Substitutions in a nanobody designed against 1,4-dihydroxy-6-naphthoate synthase

Target, from Paenibacillus (possibly a single domain of the enzyme): MLLDEIDLFCKMFIDTDAGYEEVAQYVSESIDGKRGRWVISSPCCAIYLRGNDEFDESKRLEHPCGFLFSRYYLDIEPNEGIDSYFYIACISKLLVDLRDSGCRAVAACDFEQMLT

Starting nanobody: QVQLQESGGGLVQAGGSLRLSCAASGGTSSIKGAGWFRQAPGKEREFVAASLFSLSIKYYADSVRGRFTISRDNAKNTVYLEMNSLKPEDTAVYYCAARSNNLLLFSNSEVYDFWGQGTQVTVSS

Backbone model:
Amino acid sequence: MLLDEIDLFCKMFIDTDAGYEEVAQYVSESIDGKRGRWVISSPCCAIYLRGNDEFDESKRLEHPCGFLFSRYYLDIEPNEGIDSYFYIACISKLLVDLRDSGCRAVAACDFEQMLT
Amino acid sequence: QVQLQESGGGLVQAGGSLRLSCAASGGTSSIKGAGWFRQAPGKEREFVAASLFSLSIKYYADSVRGRFTISRDNAKNTVYLEMNSLKPEDTAVYYCAARSNNLLLFSNSEVYDFWGQGTQVTVSS
């Protein structure tokens, strides 16, 4: 496997009626992160939680591309020097935790098939 | 059926501290989170603090962040609200609530399945 050649950046769409601060706190706890003003920093990655300018109440539940109209998204970058398999495991855990919390979560990245 | 009982309320001077307790009984194994709400006379009930147990998540209303701490003693099926630096504005009936779901909506009272009867907290100046 040539993980060294895969872009590890991940954009994760999150649709929920919860507010920004609720989502930020949940994401932070899921990845054992610490909240800065603009970033959630964890042992594996840096996460930026953003309101989605493309949010659309009427489109967000449509298949197959409704996720693009979700209320929020995360921009996720691996920490410098992080092991790629460990990083991917962190993203997988976050995805599972968000879905368990009732969010509709979709990861958009080059390693989607490795996420459970 | 899950039943919740609050205790620890009372009268305290501004700047003082109180610890509220919420003891759960009945089918408590299904409880996945807890919250505290409060209602002052003539006002709508408002969110104070919440915890989801599986991730040890704690979430606070802005008005109490840094002064109040939610915690749990799992062995006793009891949730606490430690209230420090109390202000007259904190005067209210405090309600404990419990939820059997992991839904993210901490401040939304509709996600809480079980409620206590309330305990009065009065903060005098």
């Amino acid at each position: 496997m040539l993980l060294d050649e895969i872009d590890l950046f991940c954009k994760m769409f999150i649709d929920t009626d919860a507010g920004y601060e609720e989502v930020a706190q949940y994401v932070s706890e899921s990845i054992d992160g610490k909240r800065g003003r603009w970033v959630i920093s964890s042992p594996c990655c840096a996460i930026y939680l953003r309101g989605n300018d493309e949010f659309d109440e009427s489109k967000r539940l449509e298949h197959p591309c409704g996720f693009l109209f979700s209320r929020y998204y995360l921009d996720i970058e691996p920490n410098e020097g992080i092991d790629s398999y460990f990083y991917i495991a962190c993203i997988s855990k976050l995805l599972v935790d968000l879905r368990d919390s009732g969010c509709r979560a979709v990861a958009a990245c080059d390693f989607e098939q490795m996420l459970t | 059926q899950v039943q919740l009982q609050e205790s620890g309320g009372g009268l305290v001077q501004a700047g003082g501290s109180l610890r509220l307790s919420c003891a759960a009984s009945g089918g408590t194994s299904s409880i996945k989170g807890a919250g505290w709400f409060r209602q002052a006379p003539g006002k709508e009930r408002e969110f104070v603090a919440a915890s989801l147990f599986s991730l040890s998540i704690k979430y606070y209303a802005d008005s109490v962040r840094g002064r109040f701490t939610i915690s749990r003693d799992n062995a006793k099926n009891t949730v606490y609200l430690e209230m420090n630096s109390l202000k007259p504005e904190d005067t209210a009936v405090y309600y404990c609530a419990a939820r059997s779901n992991n839904l993210l909506l901490f401040s939304n009272s509709e996600v809480y399945d079980f409620w206590g009867q309330g305990t009065q907290v009065t903060v005098s100046s």

The target site combined a loop (Thr16 to Ala18), a helical stretch (Glu22 to Ser30) and a second helical stretch bearing Asp97, Asp100 and Ser101. Residues are numbered sequentially along each chain, not by an antibody scheme. All structures and binding effects described here were computed, and none was tested experimentally.

Initially, the nanobody's CDR2 loop set Leu55 and Ile57 against target Tyr26, and Tyr59 against Glu21, Glu22 and Gln25. Its CDR3 loop reached across the site, from Asn102 at target Asp100 to Phe106 and Ser107 at Glu22.

The sequence containing p.Leu55Thr was predicted to bind far more loosely than the start. Leu55 had rested against target Tyr26 and Ser30, whereas the variant could not be placed reliably. Shorter, more polar threonine probably covered the aromatic ring less well.

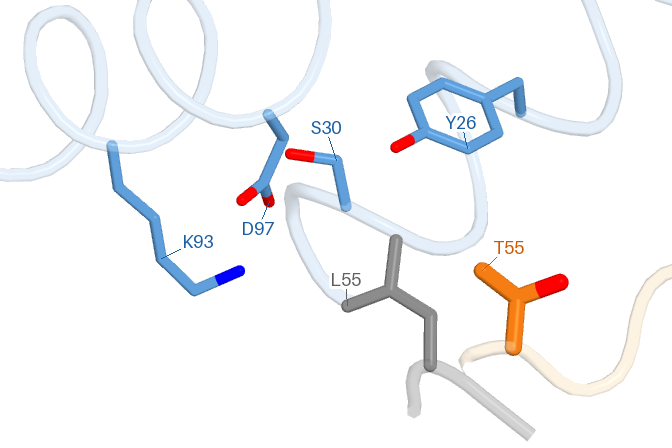
Binder p.Leu55Thr near target Tyr26, Ser30, Lys93 and Asp97, with the old side chain gray, the new one orange and target residues blue. Only one of the repeated predictions is pictured each time, with dashes for its possible hydrogen bonds; only those that persist from model to model count as bonds in the text.

Variant p.Leu105Tyr, in CDR3, was predicted to enhance affinity over the start. Leucine had contacted only target Ala18. Tyrosine lay against Asp17 and Ala18, hydrogen-bonded to Thr16 and the Asp17 backbone, and bonded to Glu22 through its own backbone. A ring tipped with a hydroxyl seemed to suit this polar loop, outweighing the contact lost between binder Leu104 and target Val23. This became the best design so far.

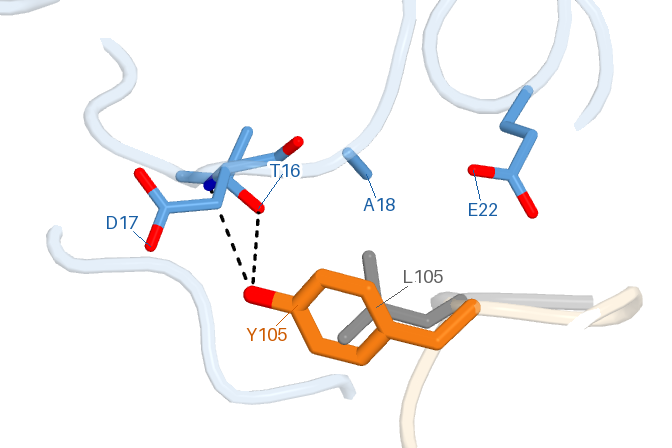
Binder p.Leu105Tyr with target Thr16, Asp17, Ala18 and Glu22.

In the models, p.Phe106Asn appeared to compromise binding severely relative to that design. Phe106 had lain against target Glu22 and hydrogen-bonded to it through the backbone. Asparagine has the same backbone groups, so the missing ring may explain why no dependable complex emerged.

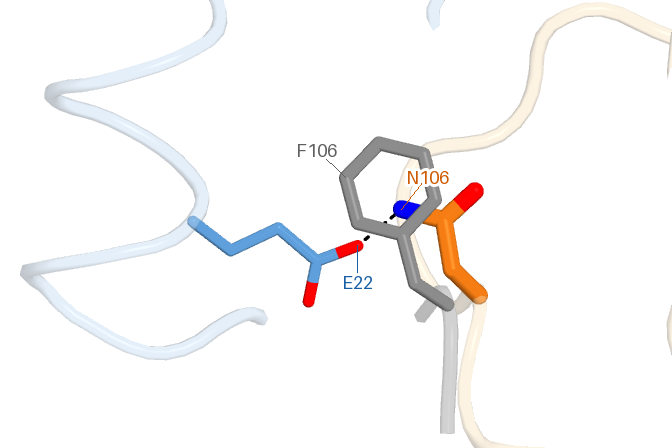
Binder p.Phe106Asn beside target Glu22.

The sequence containing p.Ile57Arg was also expected to bind much more loosely, and its position was uncertain. Ile57 had nestled against target Tyr26 and Glu29. Arginine might have paired with the glutamate, but compact nonpolar contact apparently mattered more.

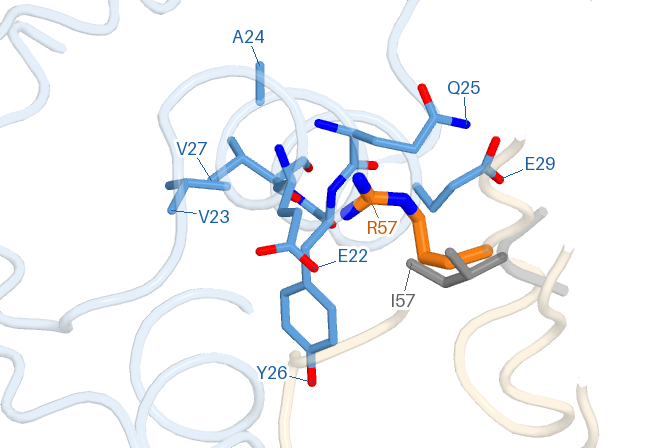
Binder p.Ile57Arg, overlaid on the earlier pose, near target Gln25, Tyr26 and Glu29.

A variant combining p.Leu55Arg, p.Ser56Ala, p.Ile57Phe and p.Leu103Glu had sharply lower predicted affinity. Binder Ser56 and Leu103 had been marginal, but Leu55 (by now also touching target Asp97) and Ile57 both met Tyr26. Larger replacements may have crowded that ring, though no settled pose confirmed this.

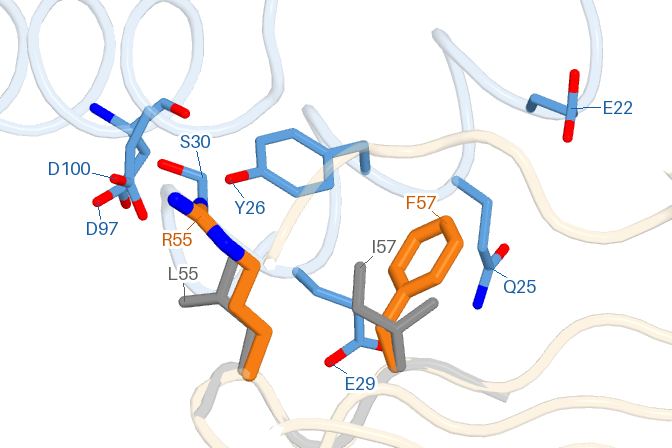
Binder p.Leu55Arg and p.Ile57Phe, overlaid on the earlier pose, near target Tyr26, Glu29, Ser30 and Asp97.

Together, p.Leu55Asn, p.Leu103Ile, p.Tyr105Leu and p.Phe106Val appeared to weaken modeled binding greatly. They removed the hydroxyl beside the target loop, the ring against Glu22 and the leucine on Tyr26. Any of these could have contributed to the loss of a defined pose.

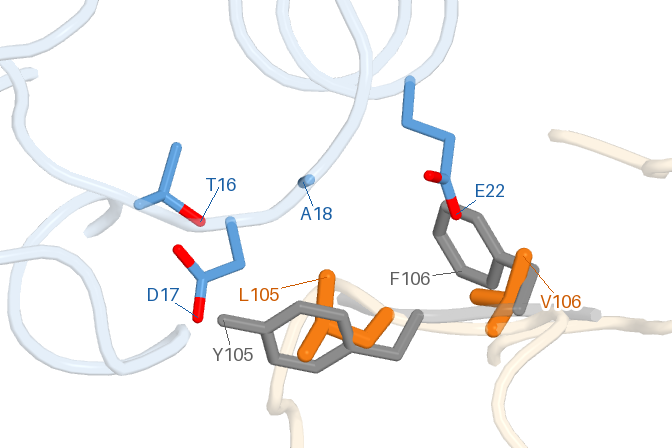
Binder p.Tyr105Leu and p.Phe106Val with target Thr16, Asp17, Ala18 and Glu22.

The sequence containing p.Asn102Thr was predicted to bind far more loosely, with no reliable placement. Binder Asn102 had hydrogen-bonded to target Asp100 at the start, but only grazed Asp100 and Ser101 in the best design so far. Those contacts hardly explained so large an effect.

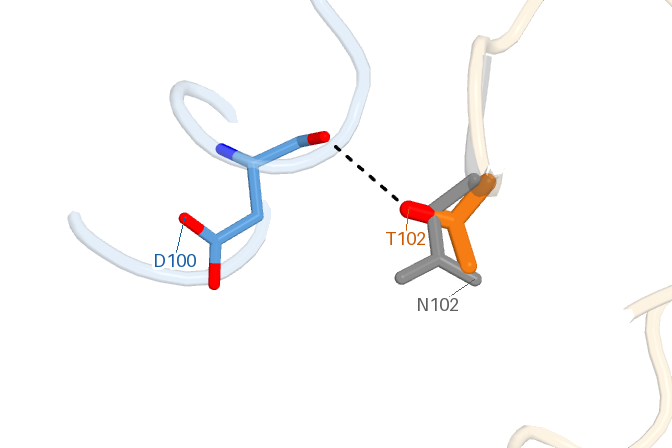
Binder p.Asn102Thr beside target Asp100.

The variant with p.Ile57Val, p.Leu104Ile, p.Phe106Tyr and p.Ser107Met was computed to lower affinity steeply, and its pose was unresolved. Binder Leu104 had fitted among target Ala18, Tyr26 and Ser101, with a backbone-to-backbone hydrogen bond to Ser101. Most of these changes were conservative, suggesting that exact shape mattered, although none was isolated.

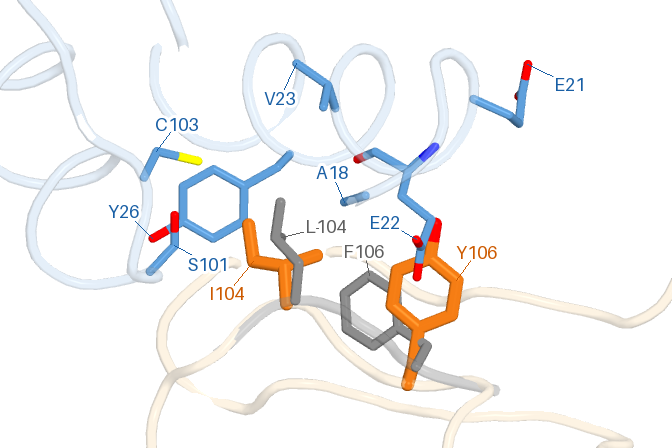
Binder p.Leu104Ile and p.Phe106Tyr, overlaid on the earlier pose, near target Ala18, Glu22, Tyr26 and Ser101.

In the models, p.Phe53Trp, p.Ser54Lys, p.Leu103Thr and p.Ser109Ala together appeared to boost binding. Binder Ser54 had made no lasting contact, whereas Lys54 lay against target Asp97 and formed salt bridges with Asp97 and Asp100. Binder Leu55 also gained contact with Glu29. Positions 53 and 109 stayed clear of the target, and Thr103 only brushed Ser101. Charge pairing was a plausible explanation, but lysine was never tried alone. All four were carried into the new best design so far.

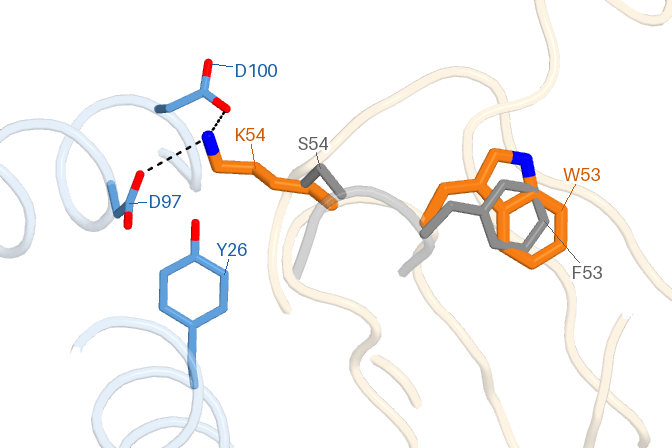
Binder p.Ser54Lys and p.Phe53Trp with target Tyr26, Asp97 and Asp100.

The sequence containing p.Leu52Gln, p.Lys54Arg, p.Leu55His and p.Ile57Arg was expected to bind much more loosely than that design, and could not be positioned with certainty. Arginine preserved the charge at binder position 54, but the nonpolar side chains around target Tyr26 all became polar, a likelier cause.

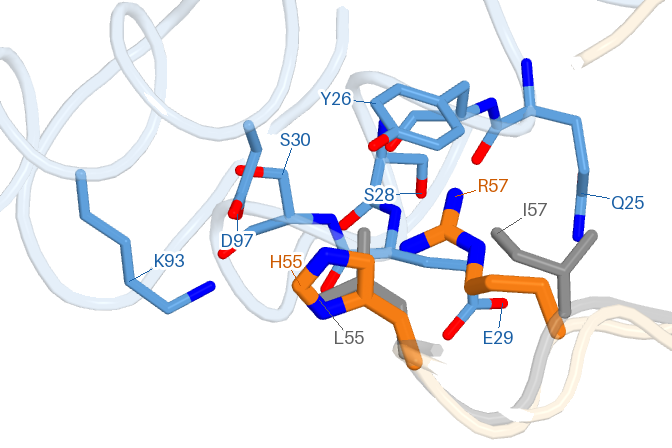
Binder p.Leu55His and p.Ile57Arg, overlaid on the earlier pose, near target Tyr26, Glu29 and Ser30.

The variant with p.Leu55Thr, p.Tyr59Arg, p.Phe106Asn and p.Ser107Met showed a large predicted fall in affinity and no clear binding mode. It repeated two substitutions that had each been unfavorable alone, at the contacts with target Tyr26 and Glu22, so it revealed little about the others.

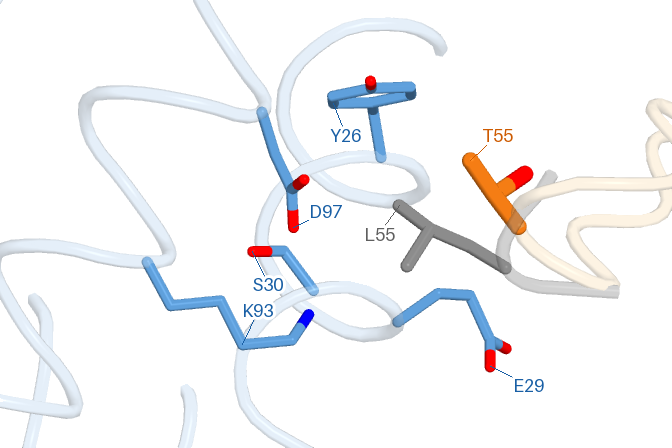
Binder p.Leu55Thr, overlaid on the earlier pose, near target Tyr26, Glu29 and Ser30.

Combining p.Lys54Gly, p.Ile57Leu, p.Thr103Ser and p.Ser107Ala appeared to compromise modeled binding badly, leaving the pose in doubt. Glycine could not form salt bridges to target Asp97 and Asp100, and leucine branches differently from the isoleucine that had met Tyr26. The other two positions had been peripheral.

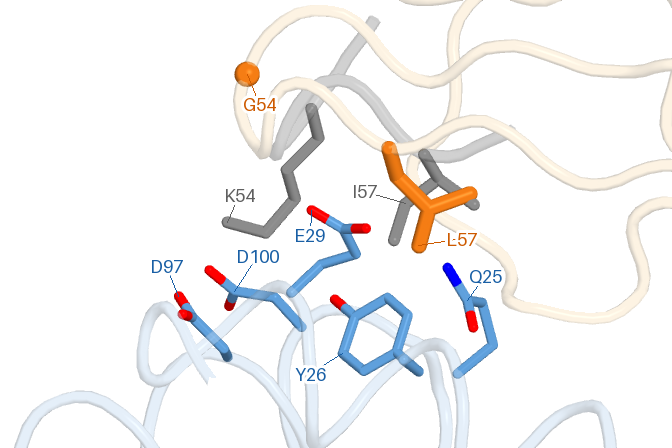
Binder p.Ile57Leu and p.Lys54Gly with target Tyr26, Glu29, Asp97 and Asp100.

The sequence containing p.Lys54Asn, p.Leu55Met, p.Asn102Tyr and p.Tyr105Glu was predicted to bind far more loosely, without a dependable pose. It gave up the lysine's charge and the hydrogen bond that binder Asn102 now made to target Asp100. Glu105 may also have been repelled by target Asp17 and Glu22.

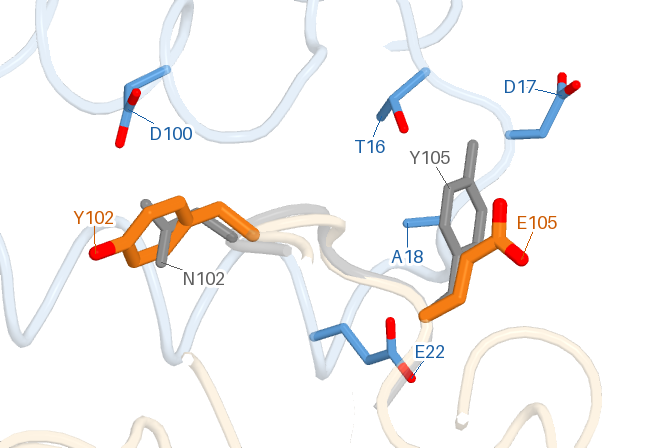
Binder p.Asn102Tyr and p.Tyr105Glu, overlaid on the earlier pose, near target Asp17, Glu22 and Asp100.

The variant with p.Lys58Thr, p.Arg99Phe, p.Thr103Tyr and p.Glu110Ala was computed to reduce affinity greatly, and its placement was uncertain. Binder Lys58 and Thr103 had only skimmed target Gln25 and Ser101, respectively, and the others had no persistent contact. Lost contacts did not explain the result, though CDR3 may have changed shape.

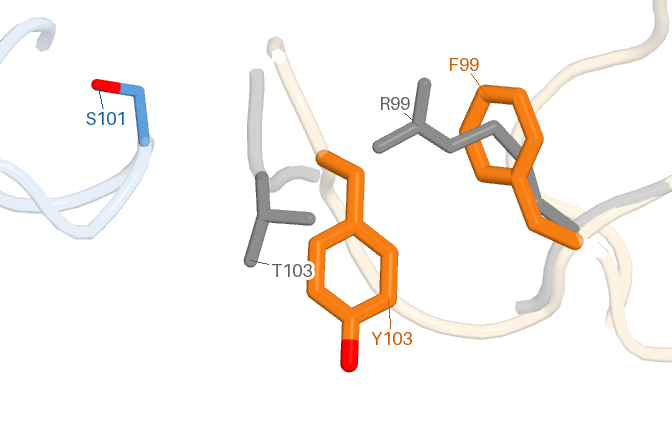
Binder p.Thr103Tyr and p.Arg99Phe, overlaid on the earlier pose, with target Ser101.

In the models, p.Trp53Phe, p.Asn102Ser, p.Thr103Tyr and p.Tyr105Pro appeared to impair binding severely, yielding no settled complex. Proline lacks both the hydroxyl and the backbone NH of tyrosine, so it probably could not keep the bonds to the target loop and Glu22. Binder Ser102 may also have fallen short of Asp100.

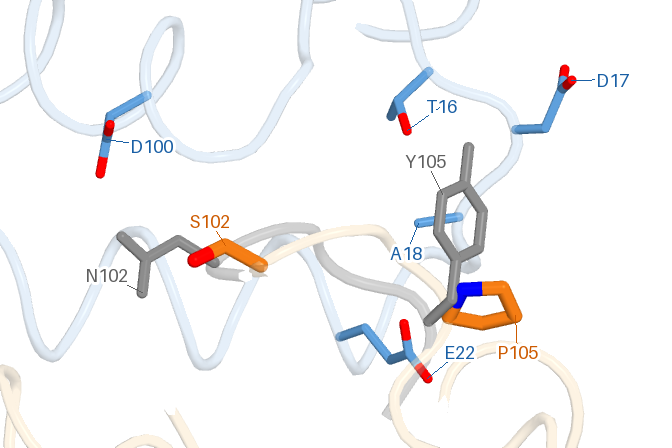
Binder p.Tyr105Pro and p.Asn102Ser, overlaid on the earlier pose, near target Thr16, Asp17, Glu22 and Asp100.

The sequence containing p.Leu52Ile, p.Lys58Thr, p.Tyr59Ser and p.Val111Thr was predicted to bind more tightly. Binder Thr58 formed a backbone hydrogen bond to target Gln25, and binder Asn102 settled against Asp100. Ser59 gave up tyrosine's contacts with Glu21 and Glu22 and only grazed Gln25, while Ile52 and Thr111 made no sustained contact. The smaller side chains may have let CDR2 approach the helix, but no single substitution could be credited. All four entered the best design so far.

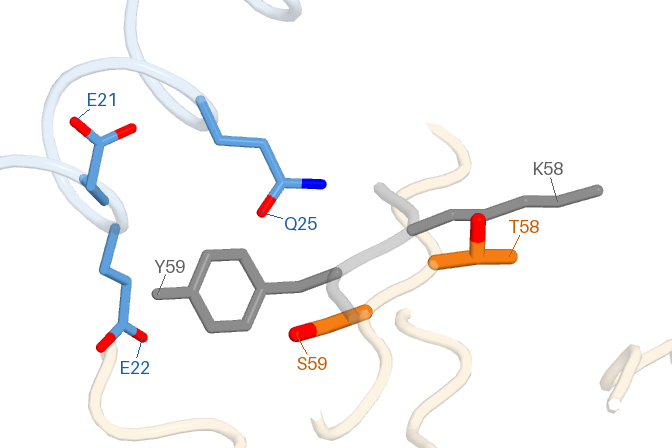
Binder p.Tyr59Ser and p.Lys58Thr with target Glu21, Glu22 and Gln25.

Against that design, the variant with p.Ile57Leu, p.Leu104Tyr, p.Tyr105Gly and p.Phe106Gly had far lower predicted affinity and no reliable pose. The glycines removed the rings facing the target loop and Glu22 and probably loosened CDR3, while Tyr104 may have been too bulky between target Ala18 and Ser101.

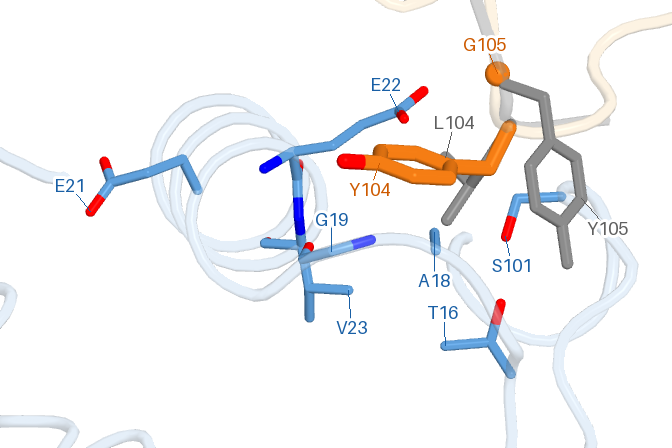
Binder p.Leu104Tyr and p.Tyr105Gly, overlaid on the earlier pose, near target Thr16, Ala18, Glu22 and Ser101.

Together, p.Lys54Ser, p.Leu55Arg, p.Asn102Arg and p.Tyr105Gly appeared to weaken modeled binding drastically, leaving the complex ill-defined. The arginines added positive charge near target Asp97 and Asp100, but this apparently could not replace the lysine's salt bridges and the fitted contacts of the other residues.

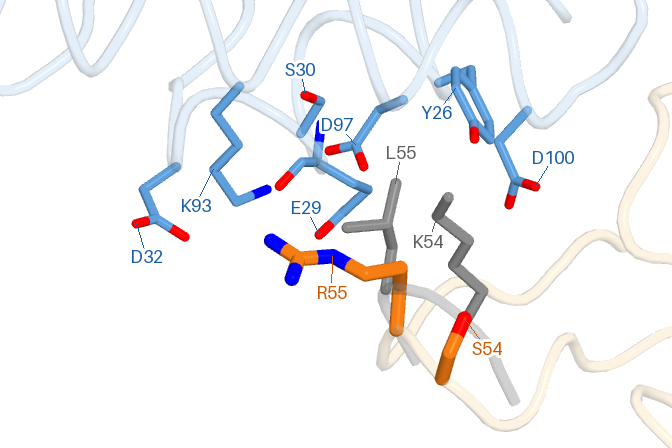
Binder p.Leu55Arg and p.Lys54Ser, overlaid on the earlier pose, near target Tyr26, Glu29, Asp97 and Asp100.

The best design overall carried p.Leu52Ile, p.Phe53Trp, p.Ser54Lys, p.Lys58Thr, p.Tyr59Ser, p.Leu103Thr, p.Leu105Tyr, p.Ser109Ala and p.Val111Thr. It was predicted to bind far better than the start, with a confidently modeled interface.

Final nanobody: QVQLQESGGGLVQAGGSLRLSCAASGGTSSIKGAGWFRQAPGKEREFVAASIWKLSITSYADSVRGRFTISRDNAKNTVYLEMNSLKPEDTAVYYCAARSNNTLYFSNAETYDFWGQGTQVTVSS

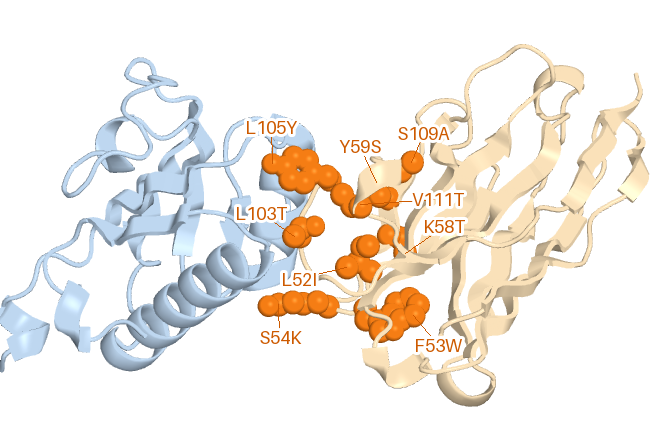
The final complex, with the target pale blue, the binder pale orange and side chains that differ from the start as orange spheres.

For this target, the predictions favored aliphatic side chains around Tyr26, supplied by binder Leu55, Ile57 and Leu104, the last also bonding to the Ser101 backbone. They favored binder Tyr105 for hydrogen bonding to the Thr16 to Ala18 loop, and Phe106 against Glu22. Target Asp97 and Asp100 were best met by binder Lys54, with Asn102 also bonding to Asp100, while the backbone of binder Thr58 engaged Gln25. Support was clearest at positions 55, 57, 102, 105 and 106, which were varied singly. The predictions argued against polar or charged replacements at 55 and 57, removing the rings at 105 and 106, replacing Asn102, and adding arginine at the expense of well-fitted contacts merely because the site is acidic.